# Reading a nanobody interface on PilT

The target is the bacterial twitching motility protein PilT, possibly just one domain of it. The site is mostly helical and mixes hydrophobic patches with charged side chains. Nothing here is measured in a lab: structures and outcomes alike are computer predictions.

Target sequence: MTYCLDANVYIEAHRRYYAFDIAPGFWDAFSDWAAQGIILSPLPIYDEIAHTKDQLAEWAKAHKESLFVTPDESTVTAYSEIADLAVRHYEPQHVQVFLKGADPWVIAYAKAHDFVVVTMESLKAEQPSKKSSLIAGEIKIPNICQRIEVKFINTFDLLRVLRLTLR

Starting nanobody: QVQLQESGGGLVQAGGSLRLSCAASGRIDDFFILGWFRQAPGTEREFVAAIDVSRDYAYYADSVKGRFTISIDKAKNTVYLQMNSLKPEDTAVYYCAARGIDPSNTFRRYWGQGTQVTVSS

Folding the sequences together gives this model.
Amino acid sequence: MTYCLDANVYIEAHRRYYAFDIAPGFWDAFSDWAAQGIILSPLPIYDEIAHTKDQLAEWAKAHKESLFVTPDESTVTAYSEIADLAVRHYEPQHVQVFLKGADPWVIAYAKAHDFVVVTMESLKAEQPSKKSSLIAGEIKIPNICQRIEVKFINTFDLLRVLRLTLR
Amino acid sequence: QVQLQESGGGLVQAGGSLRLSCAASGRIDDFFILGWFRQAPGTEREFVAAIDVSRDYAYYADSVKGRFTISIDKAKNTVYLQMNSLKPEDTAVYYCAARGIDPSNTFRRYWGQGTQVTVSS
């Protein structure tokens, strides 16, 4: 099983849960899993991580070839389908923000290859606006995944599935 | 209404090069993806290349990877396809394509009229 990680998996791990100086074993495990093809992220995610210009950005650059994949033809097709879905259900300001970000590429890559999305985002209760019949809220990865039957887990679930023990 | 107009097609010998251009009537920044598709007689339209407008990341079909390069020039409002090391199997009508949200807030697919590329053996 291959896992497709969104940007917040790396960013929250670095900033909140598994700082490099405190939990280097977390990052060593990610390096090993990337080399084995168990985890990956589409190239737009690399762009978001590299923008931080910190130790995470340096780590990501060192793993660019092993961890970050260029979207292929089937991923571009899935992106277009996700874009159509977003327009049908969500208010335009949220659609534009979503489609300019890297999140739709994560979902598209996972859909195209039957991979599992890894995200720290949570499923959000969504209700259409009475004014427009469109959802007036941010588009979250789990909500799109649910609509198109893409499996998703969080970072902690990933660690348990892959049986990581930090020592 | 967004219009896409291709140019640069023609006849070229195998191993040669061509550069296709696609001029957009709307701003390129209003699109999320720009790309090229092709269709040979008796086949379905197939993906060739696409570019993520906001990041300049390019994506290619396996059959053209390493030979073709997609790019954009925002100042000229134009997307390009540089085709090198052309083969007879690259012979097709090449279509420029775009996906974006128009001013009426409707997500649209846009196609050009196509330009013929013929690669002789």

Numbering runs sequentially along each chain, without an antibody scheme. All mutations are in the binder, and each mutant is built on and compared with the best design so far.

## Around the target's Asp47, Gln96 and Trp105

Q: Are p.Ala50Ile and p.Tyr57Asn likely to hurt the interaction?

A: No, predicted binding stays about the same, and neither is kept. In CDR2, Ile50 rests against target Val76, which alanine only grazed. Asn57 trades tyrosine's packing on target Leu43, Pro44 and Asp47 for a hydrogen bond to Asp47. Gains and losses may cancel.

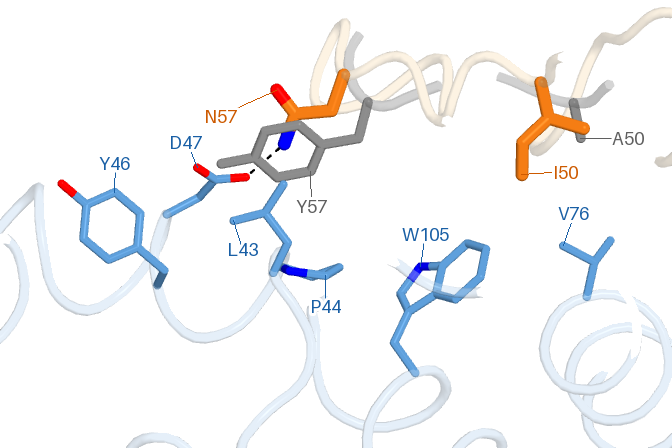
p.Ala50Ile and p.Tyr57Asn near target Leu43, Pro44, Asp47 and Val76, with old side chains gray, new ones orange and target residues blue. The close-ups each come from a single predicted structure, whose polar contacts are dashed; the text follows the consensus of the predictions, so the two can differ.

Q: Are p.Ile101Val and p.Ser104Arg favourable for binding?

A: Yes, the predicted gain is large, and both carry forward. In CDR3, Ile101 only brushed target Val95, whereas Val101 makes a backbone hydrogen bond with target Gln96. Binder Arg109 gains a hydrogen bond to target Ser80. Position 104 has no lasting contact either way. The loop may sit better, but neither mutation can be credited alone.

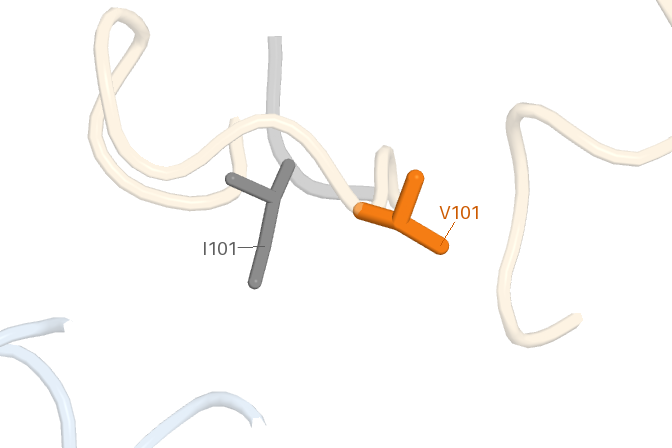
p.Ile101Val, with the old binder laid onto the new pose and no target residue close enough to draw.

Q: Would the mutant with p.Phe32Leu and p.Asp52Met bind more weakly or more strongly?

A: Much more weakly, by prediction, so it is dropped. In CDR1, Leu32 keeps target Leu99 but loses Gln96 and Lys100. CDR2's Met52 presses on target Trp105, which aspartate scarcely reached. The pose shifts and binder Tyr59 loses that tryptophan, perhaps crowded out by methionine.

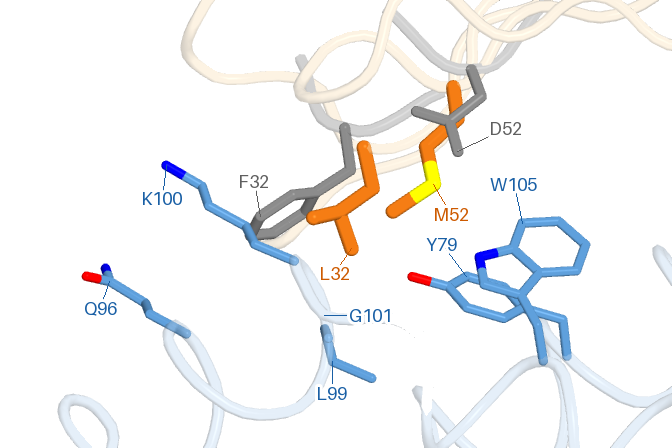
p.Phe32Leu and p.Asp52Met beside target Gln96, Leu99, Lys100 and Trp105.

Q: Does the mutant with p.Asn105Ser and p.Thr106Gly outperform the best design so far?

A: No, its predicted binding is far worse, and it is set aside. Binder position 105 has no stable contact before or after, and 106 only skims target Val87. Direct contacts explain little, but binder Val101 loses its hydrogen bond to target Gln96, suggesting a change in CDR3's shape.

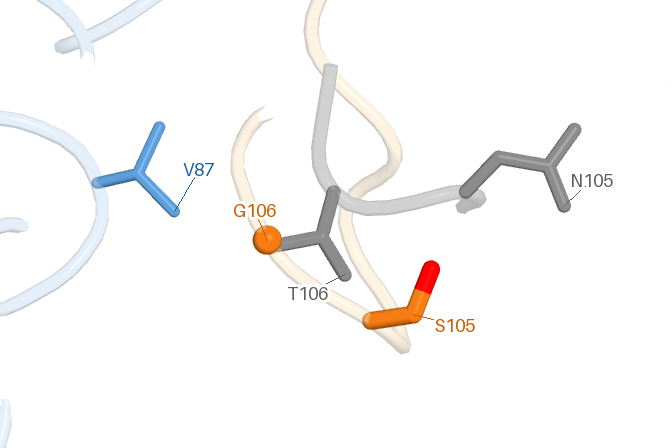
p.Asn105Ser and p.Thr106Gly, shown with target Val87.

## The target's Gly101 loop and the Ser80 helix

Q: Does the mutant with p.Arg55Tyr and p.Tyr57Phe hold on more tightly?

A: Seemingly not; its predicted grip loosens greatly, and it is discarded. CDR2's Arg55 lies against target Pro44 and Asp47 and hydrogen bonds to the backbone of target Lys100 and Gly101. Binder Tyr57 covers target Leu43 and Asp47. The mutant has no reliable pose, plausibly because tyrosine cannot reproduce arginine's reach and hydrogen bonding.

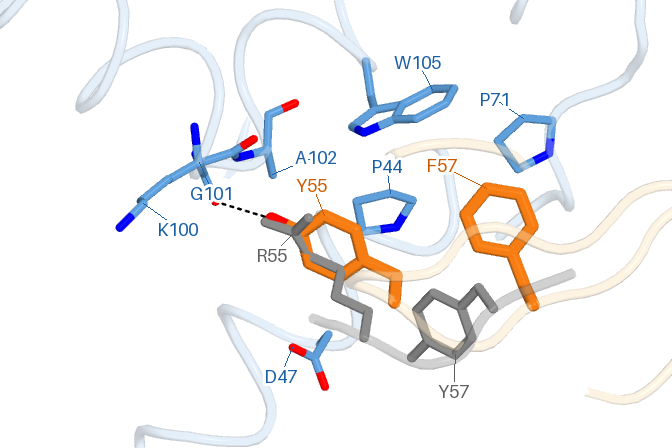
p.Arg55Tyr and p.Tyr57Phe near target Pro44, Asp47, Lys100 and Gly101.

Q: Is binding lower or higher after p.Arg55Ser and p.Arg109Tyr?

A: Far lower, as modelled, and neither is kept. Serine is probably too short to reach the target backbone. Tyrosine lacks the charge behind binder Arg109's salt bridge with target Asp84, and that arginine also bonds to target Ser80. With no dependable pose, the two losses cannot be separated.

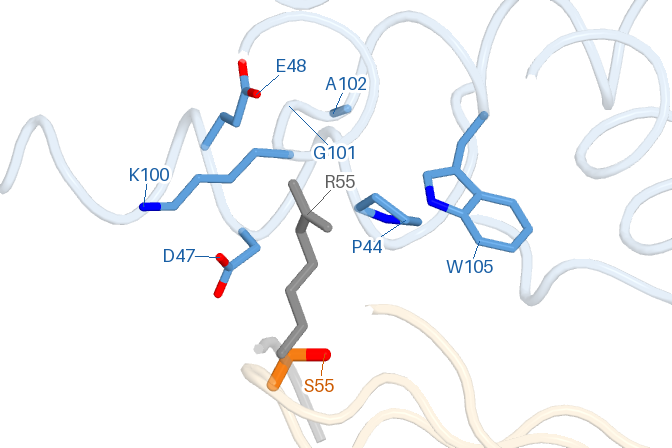
p.Arg55Ser laid onto the earlier pose, near target Asp47, Lys100 and Gly101.

Q: Are p.Val101Leu and p.Phe107Arg likely to hurt the interaction?

A: Yes, the predicted harm is large, so both are dropped. Leu101 touches target Gln96 but loses the backbone hydrogen bond. CDR3's Phe107 covers target Val87, Pro92, Val95 and Gln96, while arginine finds no settled contact. This largely nonpolar patch probably suits a ring better than a charge.

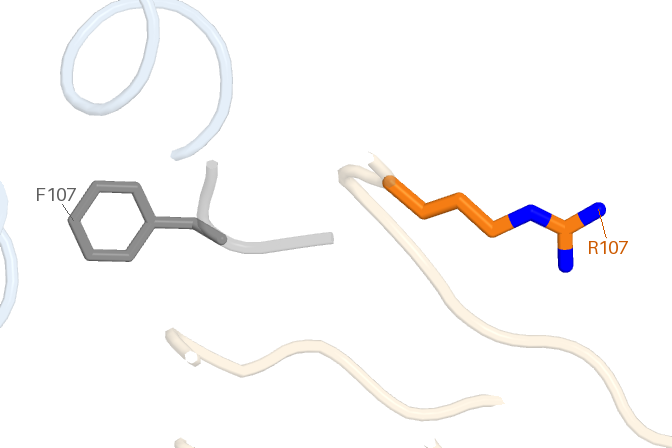
p.Phe107Arg, with the old binder laid onto the new pose and no target residue within drawing range.

## The target's Val76, Tyr79 and Trp105

Q: Are p.Phe32Leu and p.Ile33Leu favourable for binding?

A: Yes, predicted binding improves, and both carry forward. Leu32 gives up target Gln96 but holds Leu99 and Lys100. Leu33 keeps target Trp105 and adds Tyr79, perhaps because its branching fits these rings better. Since p.Phe32Leu also appears in the poor p.Asp52Met mutant, its partner mutation evidently matters.

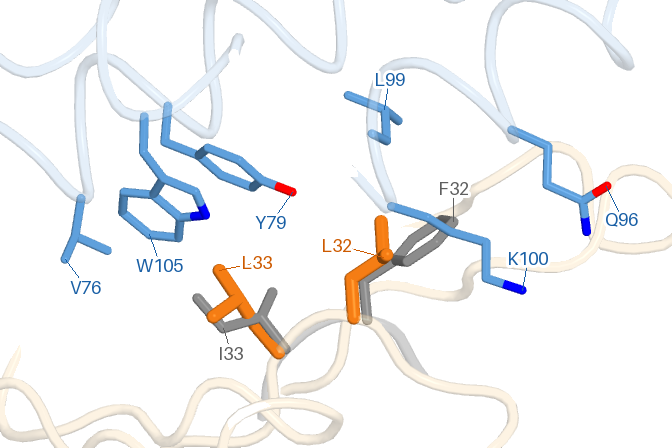
p.Phe32Leu and p.Ile33Leu among target Tyr79, Leu99, Lys100 and Trp105.

Q: Would the mutant with p.Leu33Phe and p.Arg55Leu bind more weakly or more strongly?

A: Much more weakly, the prediction says, and it is not kept. No trustworthy pose emerges. Leucine cannot supply Arg55's hydrogen bonds or the salt bridge it now makes with target Asp47. Phenylalanine might also crowd target Tyr79 and Trp105.

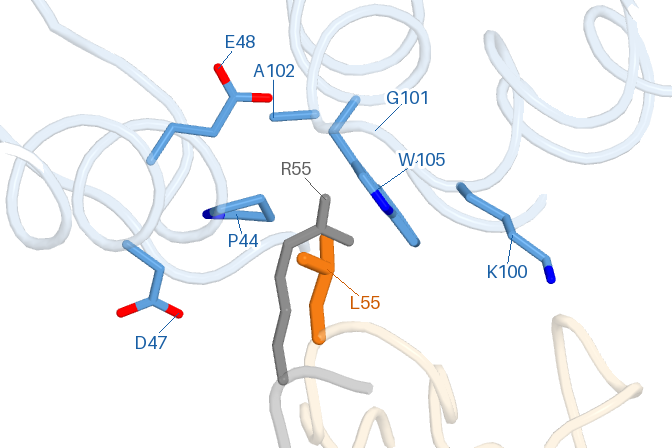
p.Arg55Leu near target Pro44, Asp47, Lys100 and Gly101.

Q: Does the mutant with p.Tyr59Leu and p.Phe107Tyr outperform the best design so far?

A: No, it falls far behind in predicted binding and is dropped. CDR2's Tyr59 spans target Thr70, Pro71, Val76 and Trp105, whereas leucine retains only Pro71. Tyr107 leaves the target's Val87 patch for Ser80, Ala83 and Asp84, hydrogen bonding to Ser80, and the pose moves. The new bond apparently cannot repay the lost packing.

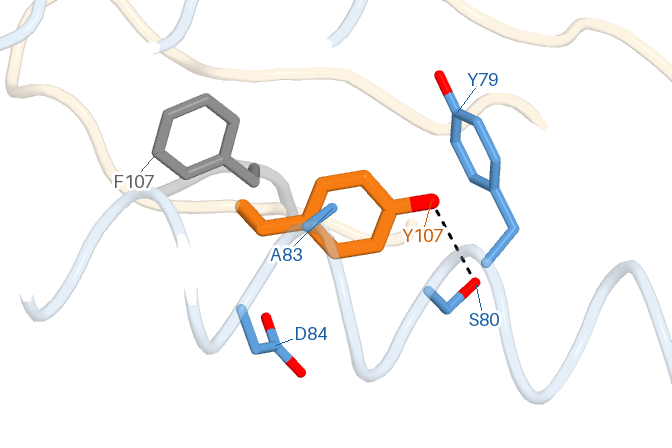
p.Phe107Tyr near target Ser80, Ala83 and Asp84, with the old binder laid onto the new pose.

Q: Does the mutant with p.Tyr59Phe and p.Val101Trp hold on more tightly?

A: Seemingly not; its modelled grip is far looser, and it is set aside. Phe59 preserves tyrosine's contacts. Trp101 lies against target Gln96, Leu99 and Lys100 but loses the backbone hydrogen bond, while binder Arg55 loses its bond to target Gly101. Tryptophan's bulk is the likelier cause, though the missing hydroxyl may contribute.

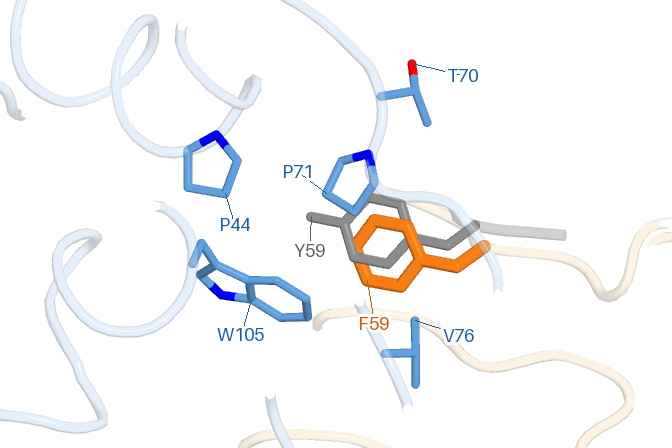
p.Tyr59Phe beside target Thr70, Pro71, Val76 and Trp105.

Q: Is binding lower or higher after p.Leu33Arg and p.Tyr59Phe?

A: Predicted binding is far lower, and neither is kept. The mutant cannot be placed with confidence. Arg33 would put a charge where leucine nestles against target Tyr79 and Trp105, which may be costly. However, both p.Tyr59Phe mutants fare badly, so that mutation remains suspect.

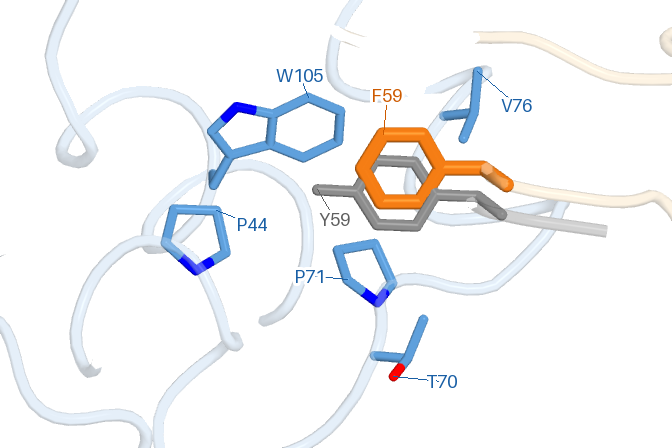
p.Tyr59Phe with target Pro44, Thr70, Pro71, Val76 and Trp105.

## Around the target's Val95, Ser80 and Lys100

Q: Are p.Gly100Ala and p.Thr106Gly likely to hurt the interaction?

A: No, they are predicted to help, and both carry forward. Ala100 makes no lasting contact, like the glycine before it. Gly106 grazes target Pro92, Val95 and Gln96 instead of Val87. Binder Arg99 loses its salt bridge to target Asp84, and binder Val101 swaps its hydrogen bond with target Gln96 for packing.

These contacts do not explain the gain. CDR3's shape may, since p.Thr106Gly fares well here but poorly alongside p.Asn105Ser in an earlier design.

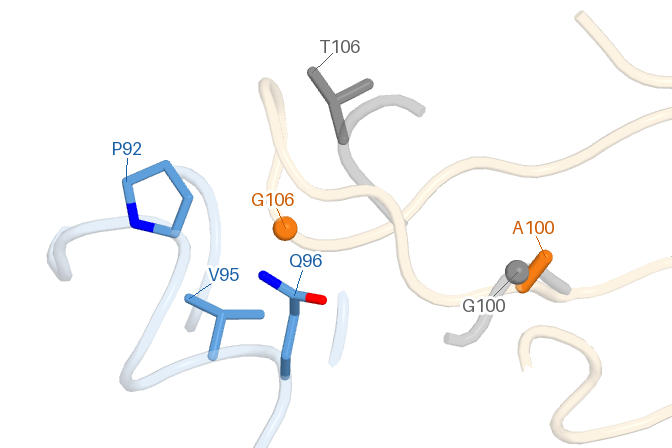
p.Gly100Ala and p.Thr106Gly near target Pro92, Val95 and Gln96, with the old binder laid onto the new pose.

Q: Are p.Arg55Gly and p.Arg99Asp favourable for binding?

A: No, they are predicted to be very unfavourable and are dropped. No credible pose results. Glycine removes the side chain that reaches the target backbone. Asp99 replaces an arginine hydrogen bonded to target Ser80 and may be repelled by target Asp84.

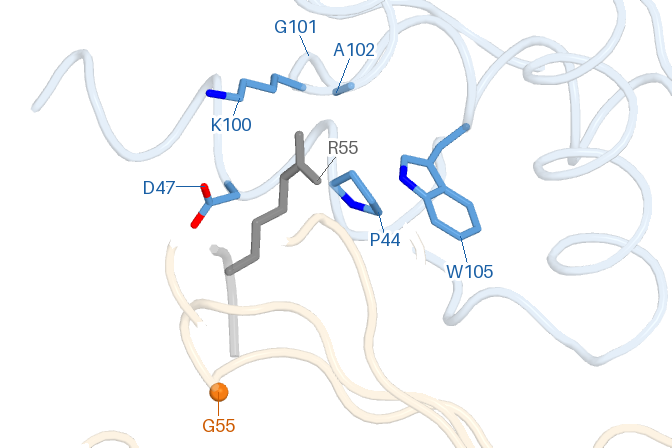
p.Arg55Gly laid onto the earlier pose, near target Pro44, Asp47, Lys100 and Gly101.

Q: Would the mutant with p.Leu32His and p.Arg55Ser bind more weakly or more strongly?

A: Far more weakly, as computed, so neither is kept. Its pose is uncertain. Histidine is more polar than the leucine resting on target Leu99 and Lys100, and serine again removes Arg55's reach, the likelier cause.

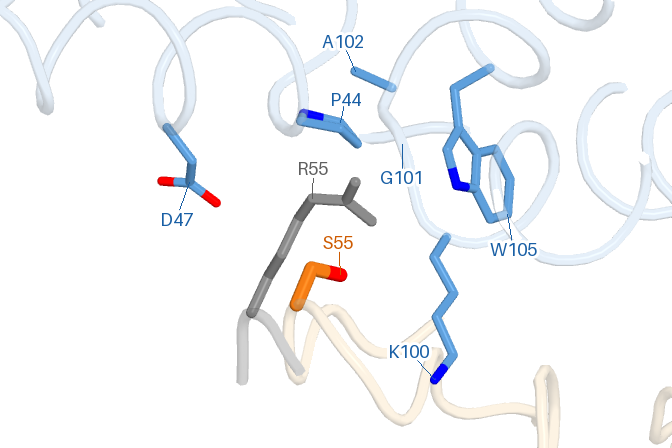
p.Arg55Ser beside target Pro44, Asp47, Lys100 and Gly101.

## The whole interface

The best design carries p.Phe32Leu, p.Ile33Leu, p.Gly100Ala, p.Ile101Val, p.Ser104Arg and p.Thr106Gly. It is predicted to bind far better than the start, with a confidently modelled interface.

Final sequence: QVQLQESGGGLVQAGGSLRLSCAASGRIDDFLLLGWFRQAPGTEREFVAAIDVSRDYAYYADSVKGRFTISIDKAKNTVYLQMNSLKPEDTAVYYCAARAVDPRNGFRRYWGQGTQVTVSS

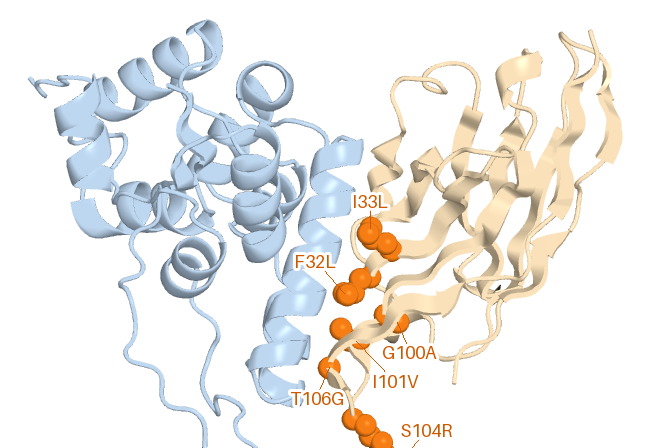
The final complex, with the target pale blue, the binder pale orange and side chains that differ from the start as orange spheres.

The predictions favour arginine at binder position 55, reaching target Asp47 and the backbone of Lys100 and Gly101. Every mutant replacing it loses a reliable pose, though each carries a second mutation. They also favour binder Arg99 and Arg109 facing the target's Ser80 and Asp84 region.

For packing, they favour binder Leu32 on target Leu99 and Lys100, Leu33 on Tyr79 and Trp105, Tyr59 across Pro71, Val76 and Trp105, and Phe107 near Val87 and Leu99. Binder position 57 appears more tolerant, and a compact valine suits 101.

The predictions argue against charges at binder positions 33 and 107, an acid at 99, methionine at 52, and leucine or tryptophan at 101, although all these lessons come from paired mutations. CDR3 residues with little target contact are best judged in combination.